Editing a nanobody against a bacterial thioesterase

The target is 4-hydroxybenzoyl-CoA thioesterase from Campylobacterales, and the binder is a nanobody. All structures and changes in binding described here come from computation, not from laboratory measurement.

Target sequence: MLKRRYEFRAEFFDADPMGIMWHGNHVKYLEMARCRLFDELDFNYIKMKNNGFALPIVKIDIKYINPIHFNDDFIVEISLLDCDITLKFCYIILSKDGIKISKASTTQVAVTLDNQTLYSIPNELKTAILKAKSL

Starting nanobody: EVQLLESGGGLVQPGGSLRLSCAASGRTLSEYNMAWFRQAPGKERELVSEINVFDYALYADSVKGRFTISRDNSKNTLYLQMNSLKPEDTAVYYCNAERVLLRGSENYWGQGTLVTVSS

Computed backbone of the complex, before any changes:
């Protein structure tokens, strides 16, 4: 089971004129959390490219519950749902006090650098994930 | 303040099934990440399964496909359906409720229920 929590603060550029995070920036923080996770695995998107594959997003689902305001601290909890045929994560965004902000999931598929879909997630990434689960 | 009480443990033959329950009082389960942990004799307590505040479920690799976590908010109860039980599943099973906070969390634990898988 692979789960990580990352802390963020809503920045000036994240918010609309009312001081509320624009809904599209929730997706940005999903990406930032996922990138931090891959860095902890020592297998980020640059290393994936150097290993001959990429992981485009093919599906995002998101539901907005409560707003985030400029200068709020918040938490993104990212969890691995599946890494066999596709790479699936779920995310919960919580306020500093544990209030539900939003929920999301992403699905990525592995492709070669010439955009041919692979039948499954490459073993190099599965190995990095297994090492993180054992720590 | 959340109080958790596990039930449903017992003796079962390999290949059998059990359903564990965790009744919560004090606060609603919907505010918490809920989990089942287990501890076998002489081993560290390990995470078996969790279900977050948005009902996303996660499983340890050793139980995936055999165990199902769920909750019923109307009964304020967490469940663990355990199928195809193996001797390796023998442990005390604990219910956990977690509220995630900045730089930490609040955790509440039940007293545990014993599951024994043996012929």

Residues are numbered sequentially along each chain, not by an antibody scheme. The starting design lies across several target strands and the loop from Lys96 to Lys100. In its CDR2, Glu50 forms a salt bridge with target Lys3, while Asn52, Phe54, Tyr56 and Leu58 cover a surface that includes target Met1, Leu81, Cys90 and Ile92. CDR3 follows the target loop and reaches target Arg5 and Glu7, and CDR1 offers a backbone hydrogen bond to target Lys100. Each new design is made from, and compared with, the best so far, called the parent.

1. F54D and L58V in CDR2, with S105Q in CDR3, give a design that is predicted to bind far worse, and the parent stays. In the parent, Phe54 lies against target Ile65, Ile92, Lys100, Ser102 and Lys103, Leu58 covers target Met1, Ser79 and Leu81, and Ser105 only grazes target Arg5. The edited nanobody cannot be placed reliably, so its contacts are unknown, and no single edit can be blamed.

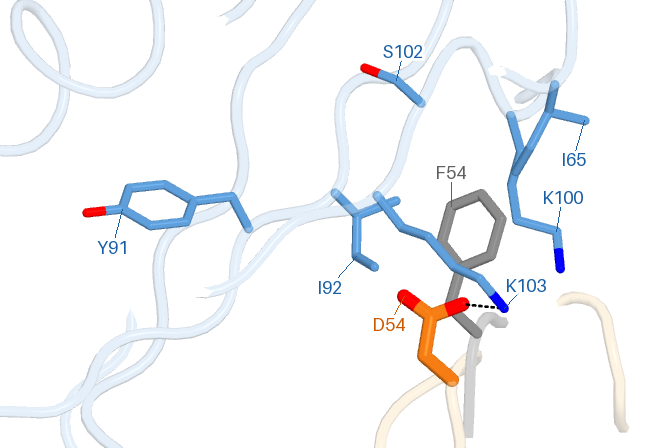
F54D among target Ile65, Tyr91, Ile92, Lys100, Ser102 and Lys103, with the old side chain gray, the new one orange and target residues blue. Only one of the repeated predictions is pictured each time, with dashes for its possible hydrogen bonds; the text goes by what most predictions agree on, which may be fewer bonds.

2. L58F, in CDR2, outperforms the parent in silico. The ring keeps leucine's contacts with target Met1, Ser79 and Leu81 and also reaches Cys90. Elsewhere, binder Glu50 stops packing against target Lys3, and binder Asp61 loses a salt bridge to target Lys133. Phenylalanine may fit this largely nonpolar patch more comfortably, though the added contact need not be the reason. L58F is carried forward.

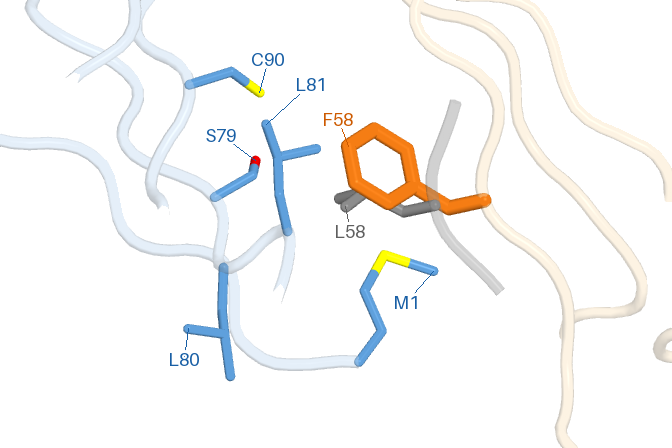
L58F beside target Met1, Ser79, Leu81 and Cys90.

3. L29I, in CDR1, leaves predicted binding about the same and is not kept. Neither leucine nor its isomer makes lasting contact with the target, so moving the branch in the side chain presumably changes little at the interface.

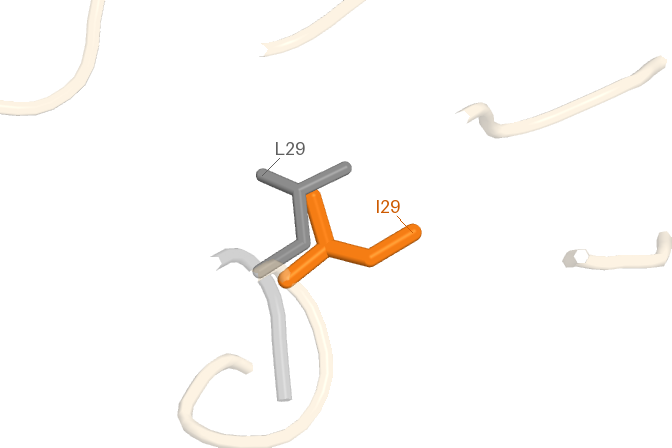
L29I, with no target residue near enough to be drawn.

4. With L102F in CDR3, the calculation finds no real difference, and the parent stays. Both side chains rest against target Glu7, Asp73 and Lys96, and the main chain stays hydrogen-bonded to that of Lys96. The ring also reaches target Ile75, a reminder that an added contact does not always bring a predicted gain.

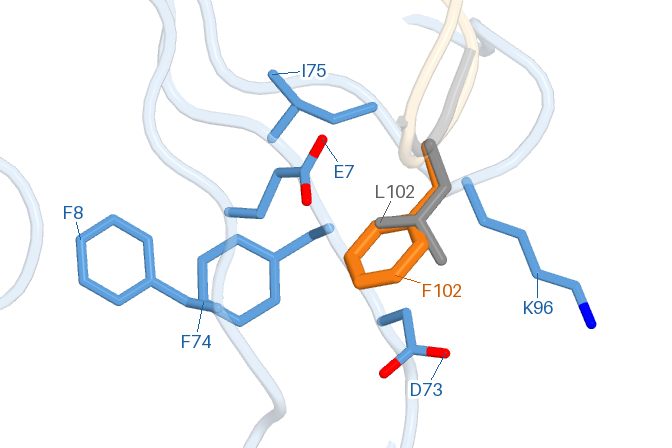
L102F beside target Glu7, Asp73, Ile75 and Lys96.

5. E98P, in CDR3, is strongly disfavored by the calculation and is dropped. Glu98 forms a salt bridge with target Arg5, although it also lies near the like charge of target Glu77. With proline, the model finds no dependable arrangement of the complex. Proline removes the charge and restricts the backbone, so the lost bridge, a distorted CDR3 or both could be responsible.

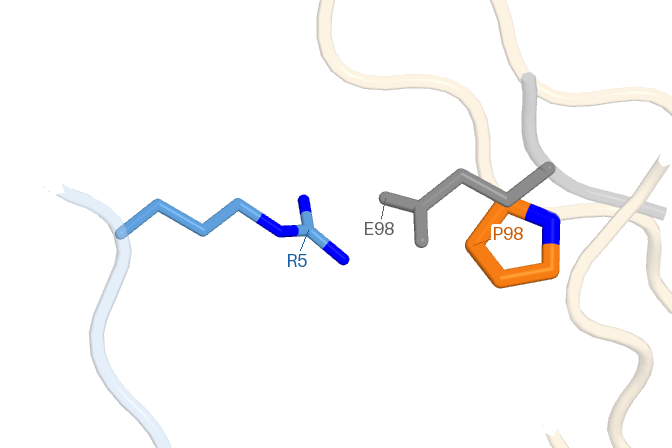
E98P, laid onto the parent's pose, beside target Arg5.

6. F54G, in CDR2, is expected to enhance affinity. The ring's packing against target Ile65, Ile92, Lys100, Ser102 and Lys103 gives way to a hydrogen bond between the glycine backbone and Lys103, and binder Glu50 loses touch with target Met1. Glycine has no side chain and can adopt backbone angles that are difficult for other residues, which may let this loop settle against the target strand. F54G joins L58F in the parent.

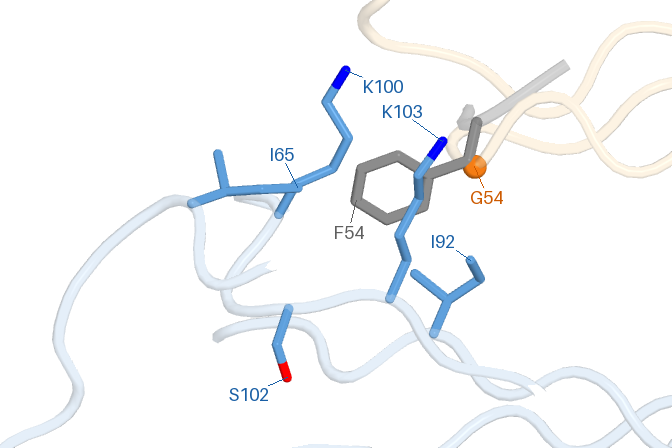
F54G among target Ile65, Ile92, Lys100, Ser102 and Lys103.

7. R103G, in CDR3, performs on a par with the parent in silico and is not kept. In the parent, Arg103 holds target Glu7 by both a salt bridge and a backbone hydrogen bond, and glycine retains only the latter. The bridge seems to add little, as is common for charge pairs that compete with water.

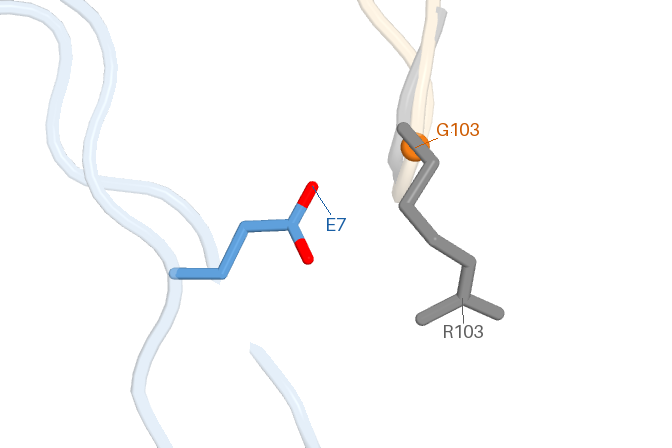
R103G beside target Glu7.

8. N52F, in CDR2, makes the design far less likely to bind, by the model, and is dropped. Asn52 rests on target Ile92, whereas phenylalanine meets target Met1, Lys3, Ser79, Leu81 and Cys90, and the nanobody shifts. Binder Tyr56 gains contacts with target Asp61, Lys103 and Ala104, but binder Phe58 leaves target Ser79 and binder Val100 leaves target Leu94. The ring is probably too bulky for the original fit.

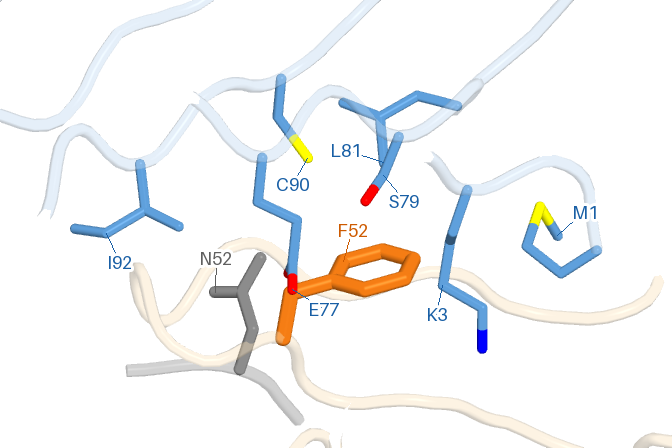
N52F with target Met1, Lys3, Ser79, Leu81, Cys90 and Ile92.

9. F58I, in CDR2, is predicted to bind about as well as the parent, which stays. Isoleucine keeps target Met1 but gives up Ser79, Leu81 and Cys90. Meanwhile binder Tyr56 reaches target Lys103, and binder Asp61 regains its salt bridge with target Lys133. These gains may offset the lost packing.

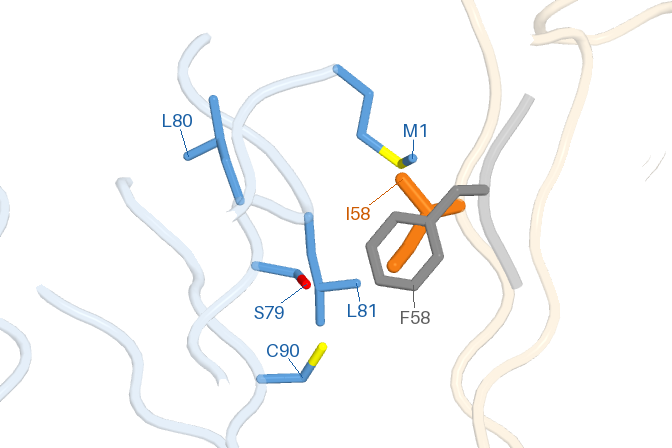
F58I beside target Met1, Ser79, Leu81 and Cys90.

10. Y56L, in CDR2, underperforms by a wide margin in silico and is dropped. Leucine touches target Leu81 and Cys90 just as tyrosine does. The only loss is the salt bridge from binder Arg103 to target Glu7, which looks dispensable in design 7. The contacts do not explain the result, though a flat aromatic ring may cover this surface better than a branched chain.

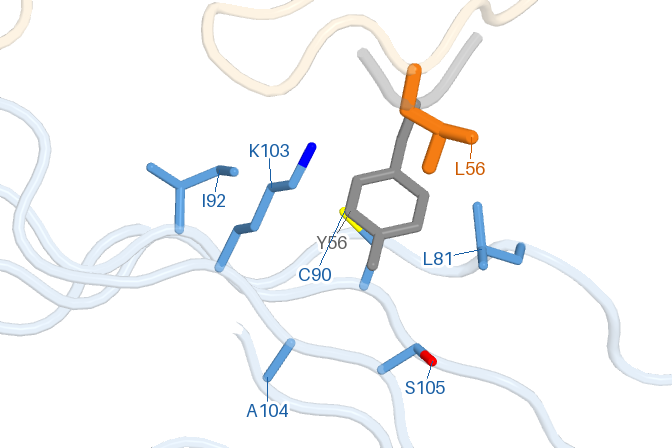
Y56L with target Leu81, Cys90, Ile92 and Ser105.

11. V100Q, in CDR3, is expected to reduce affinity sharply, and the parent stays. Valine nestles against target Arg5, Ile75 and Leu94, with a main-chain hydrogen bond to the backbone of target Gly98. Glutamine keeps only Arg5, to which it now hydrogen-bonds, and binder Arg103 loses both links to target Glu7. A longer, polar side chain apparently cannot replace compact nonpolar packing here, and may unsettle the neighboring loop residues.

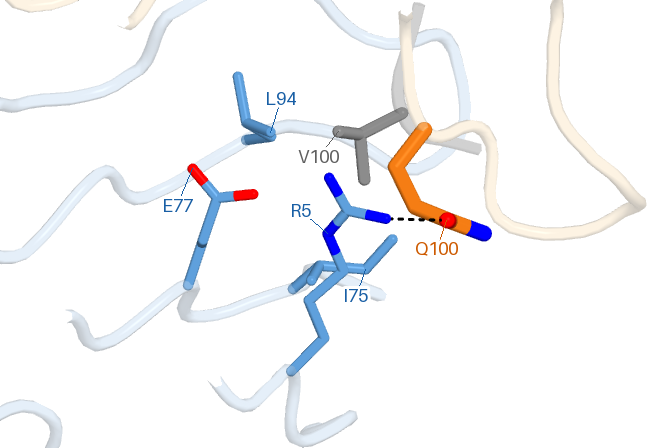
V100Q among target Arg5, Ile75, Glu77 and Leu94.

12. V53A and Y56F in CDR2, with R103G in CDR3, are neither favored nor disfavored by the calculation, and none is kept. Ala53 loses target Ile92 but stays against target Lys100 and adds a backbone hydrogen bond to it. Phe56 keeps target Leu81 and Cys90 and adds target Ser105. Gly103 again gives up the salt bridge to target Glu7, and binder Val100 loses its bond to target Gly98. These effects may be small or may cancel.

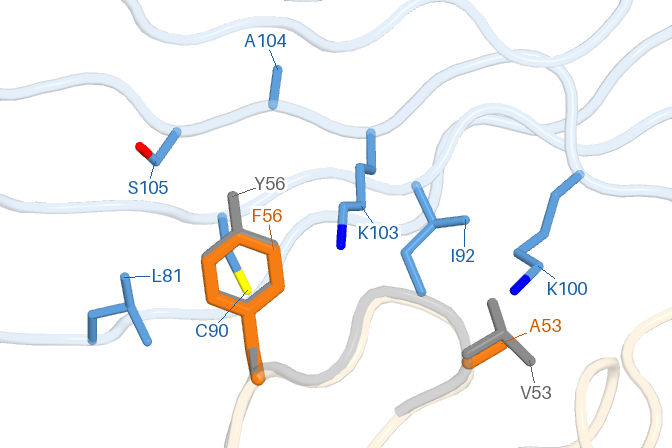
Y56F and V53A with target Leu81, Cys90, Ile92, Lys100 and Ser105.

13. E50Y in CDR2, with R99S and R103K in CDR3, gives a design that is predicted to bind far worse, and all three are dropped. In the parent, Glu50 pairs with target Lys3, Arg99 brushes target Asp97, and Arg103 holds target Glu7. No trustworthy placement emerges for the new design. Trading the Lys3 salt bridge for a bulky ring is a plausible cause, but the edits cannot be separated.

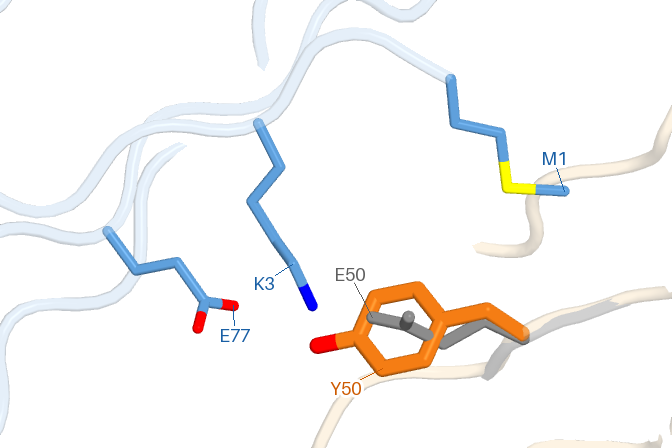
E50Y, laid onto the parent's pose, beside target Met1, Lys3 and Glu77.

14. S30E, E31N and M34L, all in CDR1, are together favored by the calculation. Where Ser30 only skims target Lys100 in the parent, Glu30 bonds to it through its own backbone. Glu31 has no stable partner, but Asn31 lies against target Ile99 and hydrogen-bonds to the backbone of target Lys100. Binder position 34 makes no lasting contact either way, and binder Arg99 gains packing against target Gly98. A closer fit to the target loop probably explains the gain, although no one edit can take the credit. All three are carried forward.

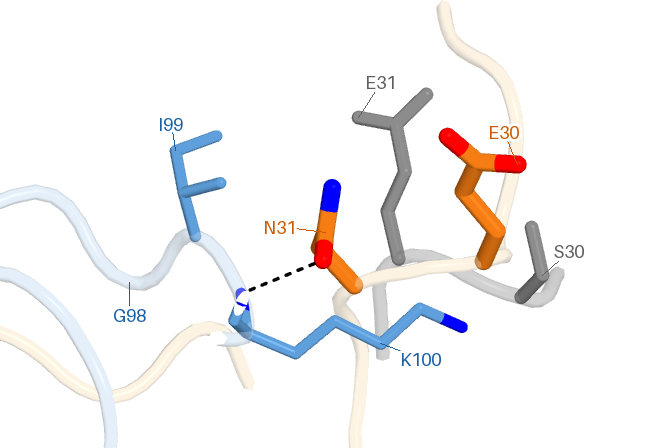
E31N and S30E beside target Gly98, Ile99 and Lys100.

15. With F58E in CDR2, the design is less likely to bind, by the model, and the parent stays. Glutamate keeps target Met1 and loses Ser79, Leu81 and Cys90. Isoleucine loses the same contacts in design 9 without penalty, so the cost may come from placing a charge by a nonpolar patch, or from lacking that design's compensating contacts.

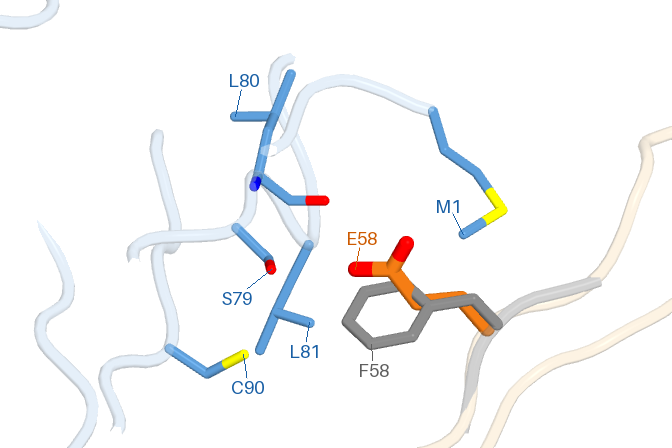
F58E beside target Met1, Ser79, Leu81 and Cys90.

16. V53A alone, in CDR2, is expected to leave affinity essentially unchanged and is not kept. Alanine again trades packing against target Ile92 for a backbone hydrogen bond to target Lys100. Binder Tyr56 also leaves target Ile92, binder Arg99 leaves target Gly98, and binder Arg103 loses its salt bridge. Either small nonpolar residue seems to serve here.

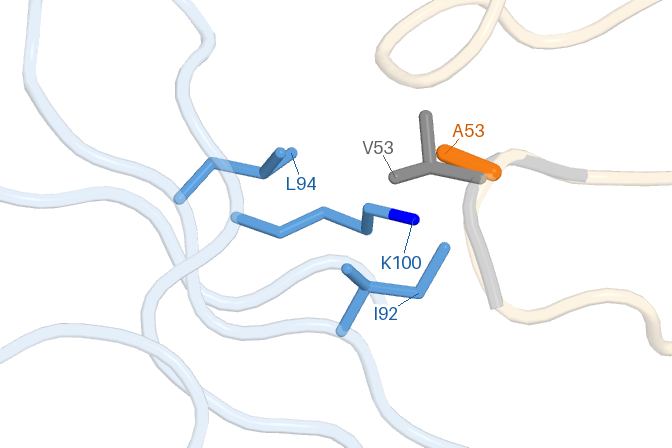
V53A beside target Ile92, Leu94 and Lys100.

17. T28S in CDR1, with V53A and Y56F in CDR2, roughly matches the parent in silico, and none is kept. Binder position 28 has no stable target contact before or after. Ala53 behaves as before, and Phe56 keeps target Leu81, Cys90 and Ser105 but not Ile92. Binder Arg99 and Val100 lose their links to target Gly98. As in design 12, losing the Val100 backbone bond is tolerated, which suggests that its side-chain packing matters more.

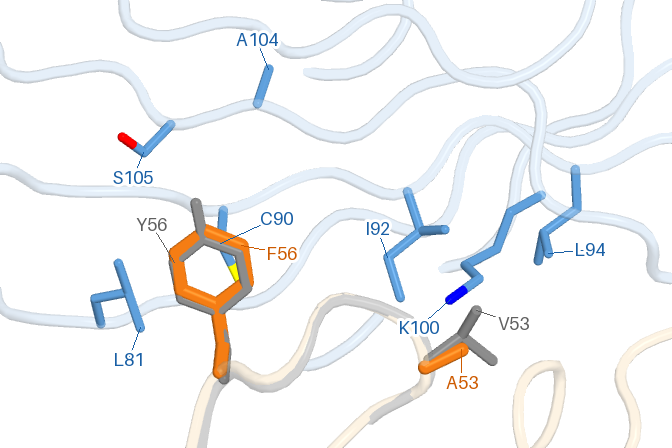
Y56F and V53A with target Leu81, Cys90, Ile92, Leu94, Lys100 and Ser105.

18. Y56F alone, in CDR2, makes no appreciable difference to predicted binding, and the parent stays. Both rings lie against target Leu81, Cys90, Ile92 and Ser105. Set beside the large predicted loss with leucine, this suggests that the aromatic ring matters and the hydroxyl does not.

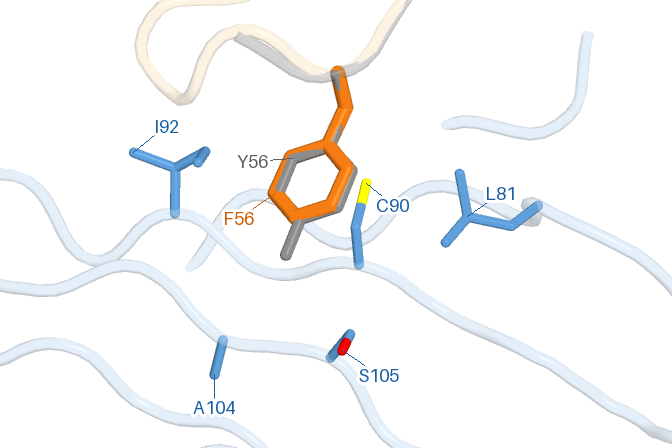
Y56F with target Leu81, Cys90, Ile92, Ala104 and Ser105.

The best overall is design 14, which carries S30E, E31N, M34L, F54G and L58F. It is predicted to bind far better than the starting design, and its interface is modelled with confidence.

Final nanobody: EVQLLESGGGLVQPGGSLRLSCAASGRTLENYNLAWFRQAPGKERELVSEINVGDYAFYADSVKGRFTISRDNSKNTLYLQMNSLKPEDTAVYYCNAERVLLRGSENYWGQGTLVTVSS

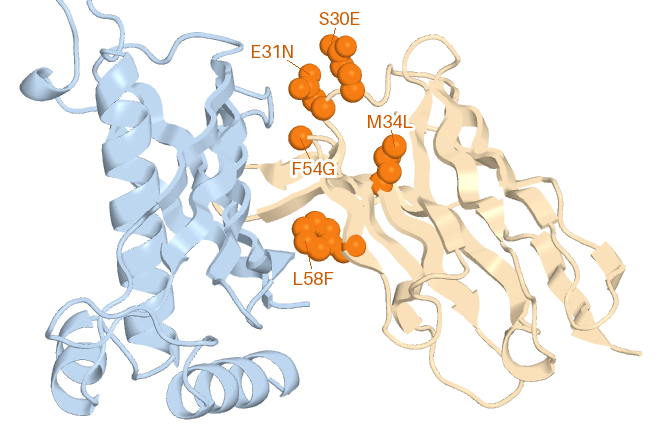
The whole final complex, with the target pale blue, the binder pale orange and side chains that differ from the start as orange spheres.

For this target, the predictions favor nonpolar cover over the strands. That means an aromatic ring at binder position 56 against target Leu81 and Cys90, a hydrophobic residue at 58 (phenylalanine, with isoleucine comparable) by target Met1, and a compact valine at 100 against target Ile75 and Leu94. Nearby in CDR2 they favor small residues: asparagine at 52, valine or alanine at 53, and glycine at 54.

Around this packing, the predictions favor hydrogen bonds along the target loop from Lys96 to Lys100, made by CDR3 and by a CDR1 carrying Glu30, Asn31 and Leu34 as a set. The favored designs also retain binder Glu50 and Glu98 opposite target Lys3 and Arg5, although neither salt bridge is tested cleanly. Binder positions 29, 102 and 103 tolerate the single edits tried. What the calculation disfavors is a bulky ring at 52, leucine in place of the ring at 56, a negative charge at 58, proline at 98 and a longer polar side chain at 100.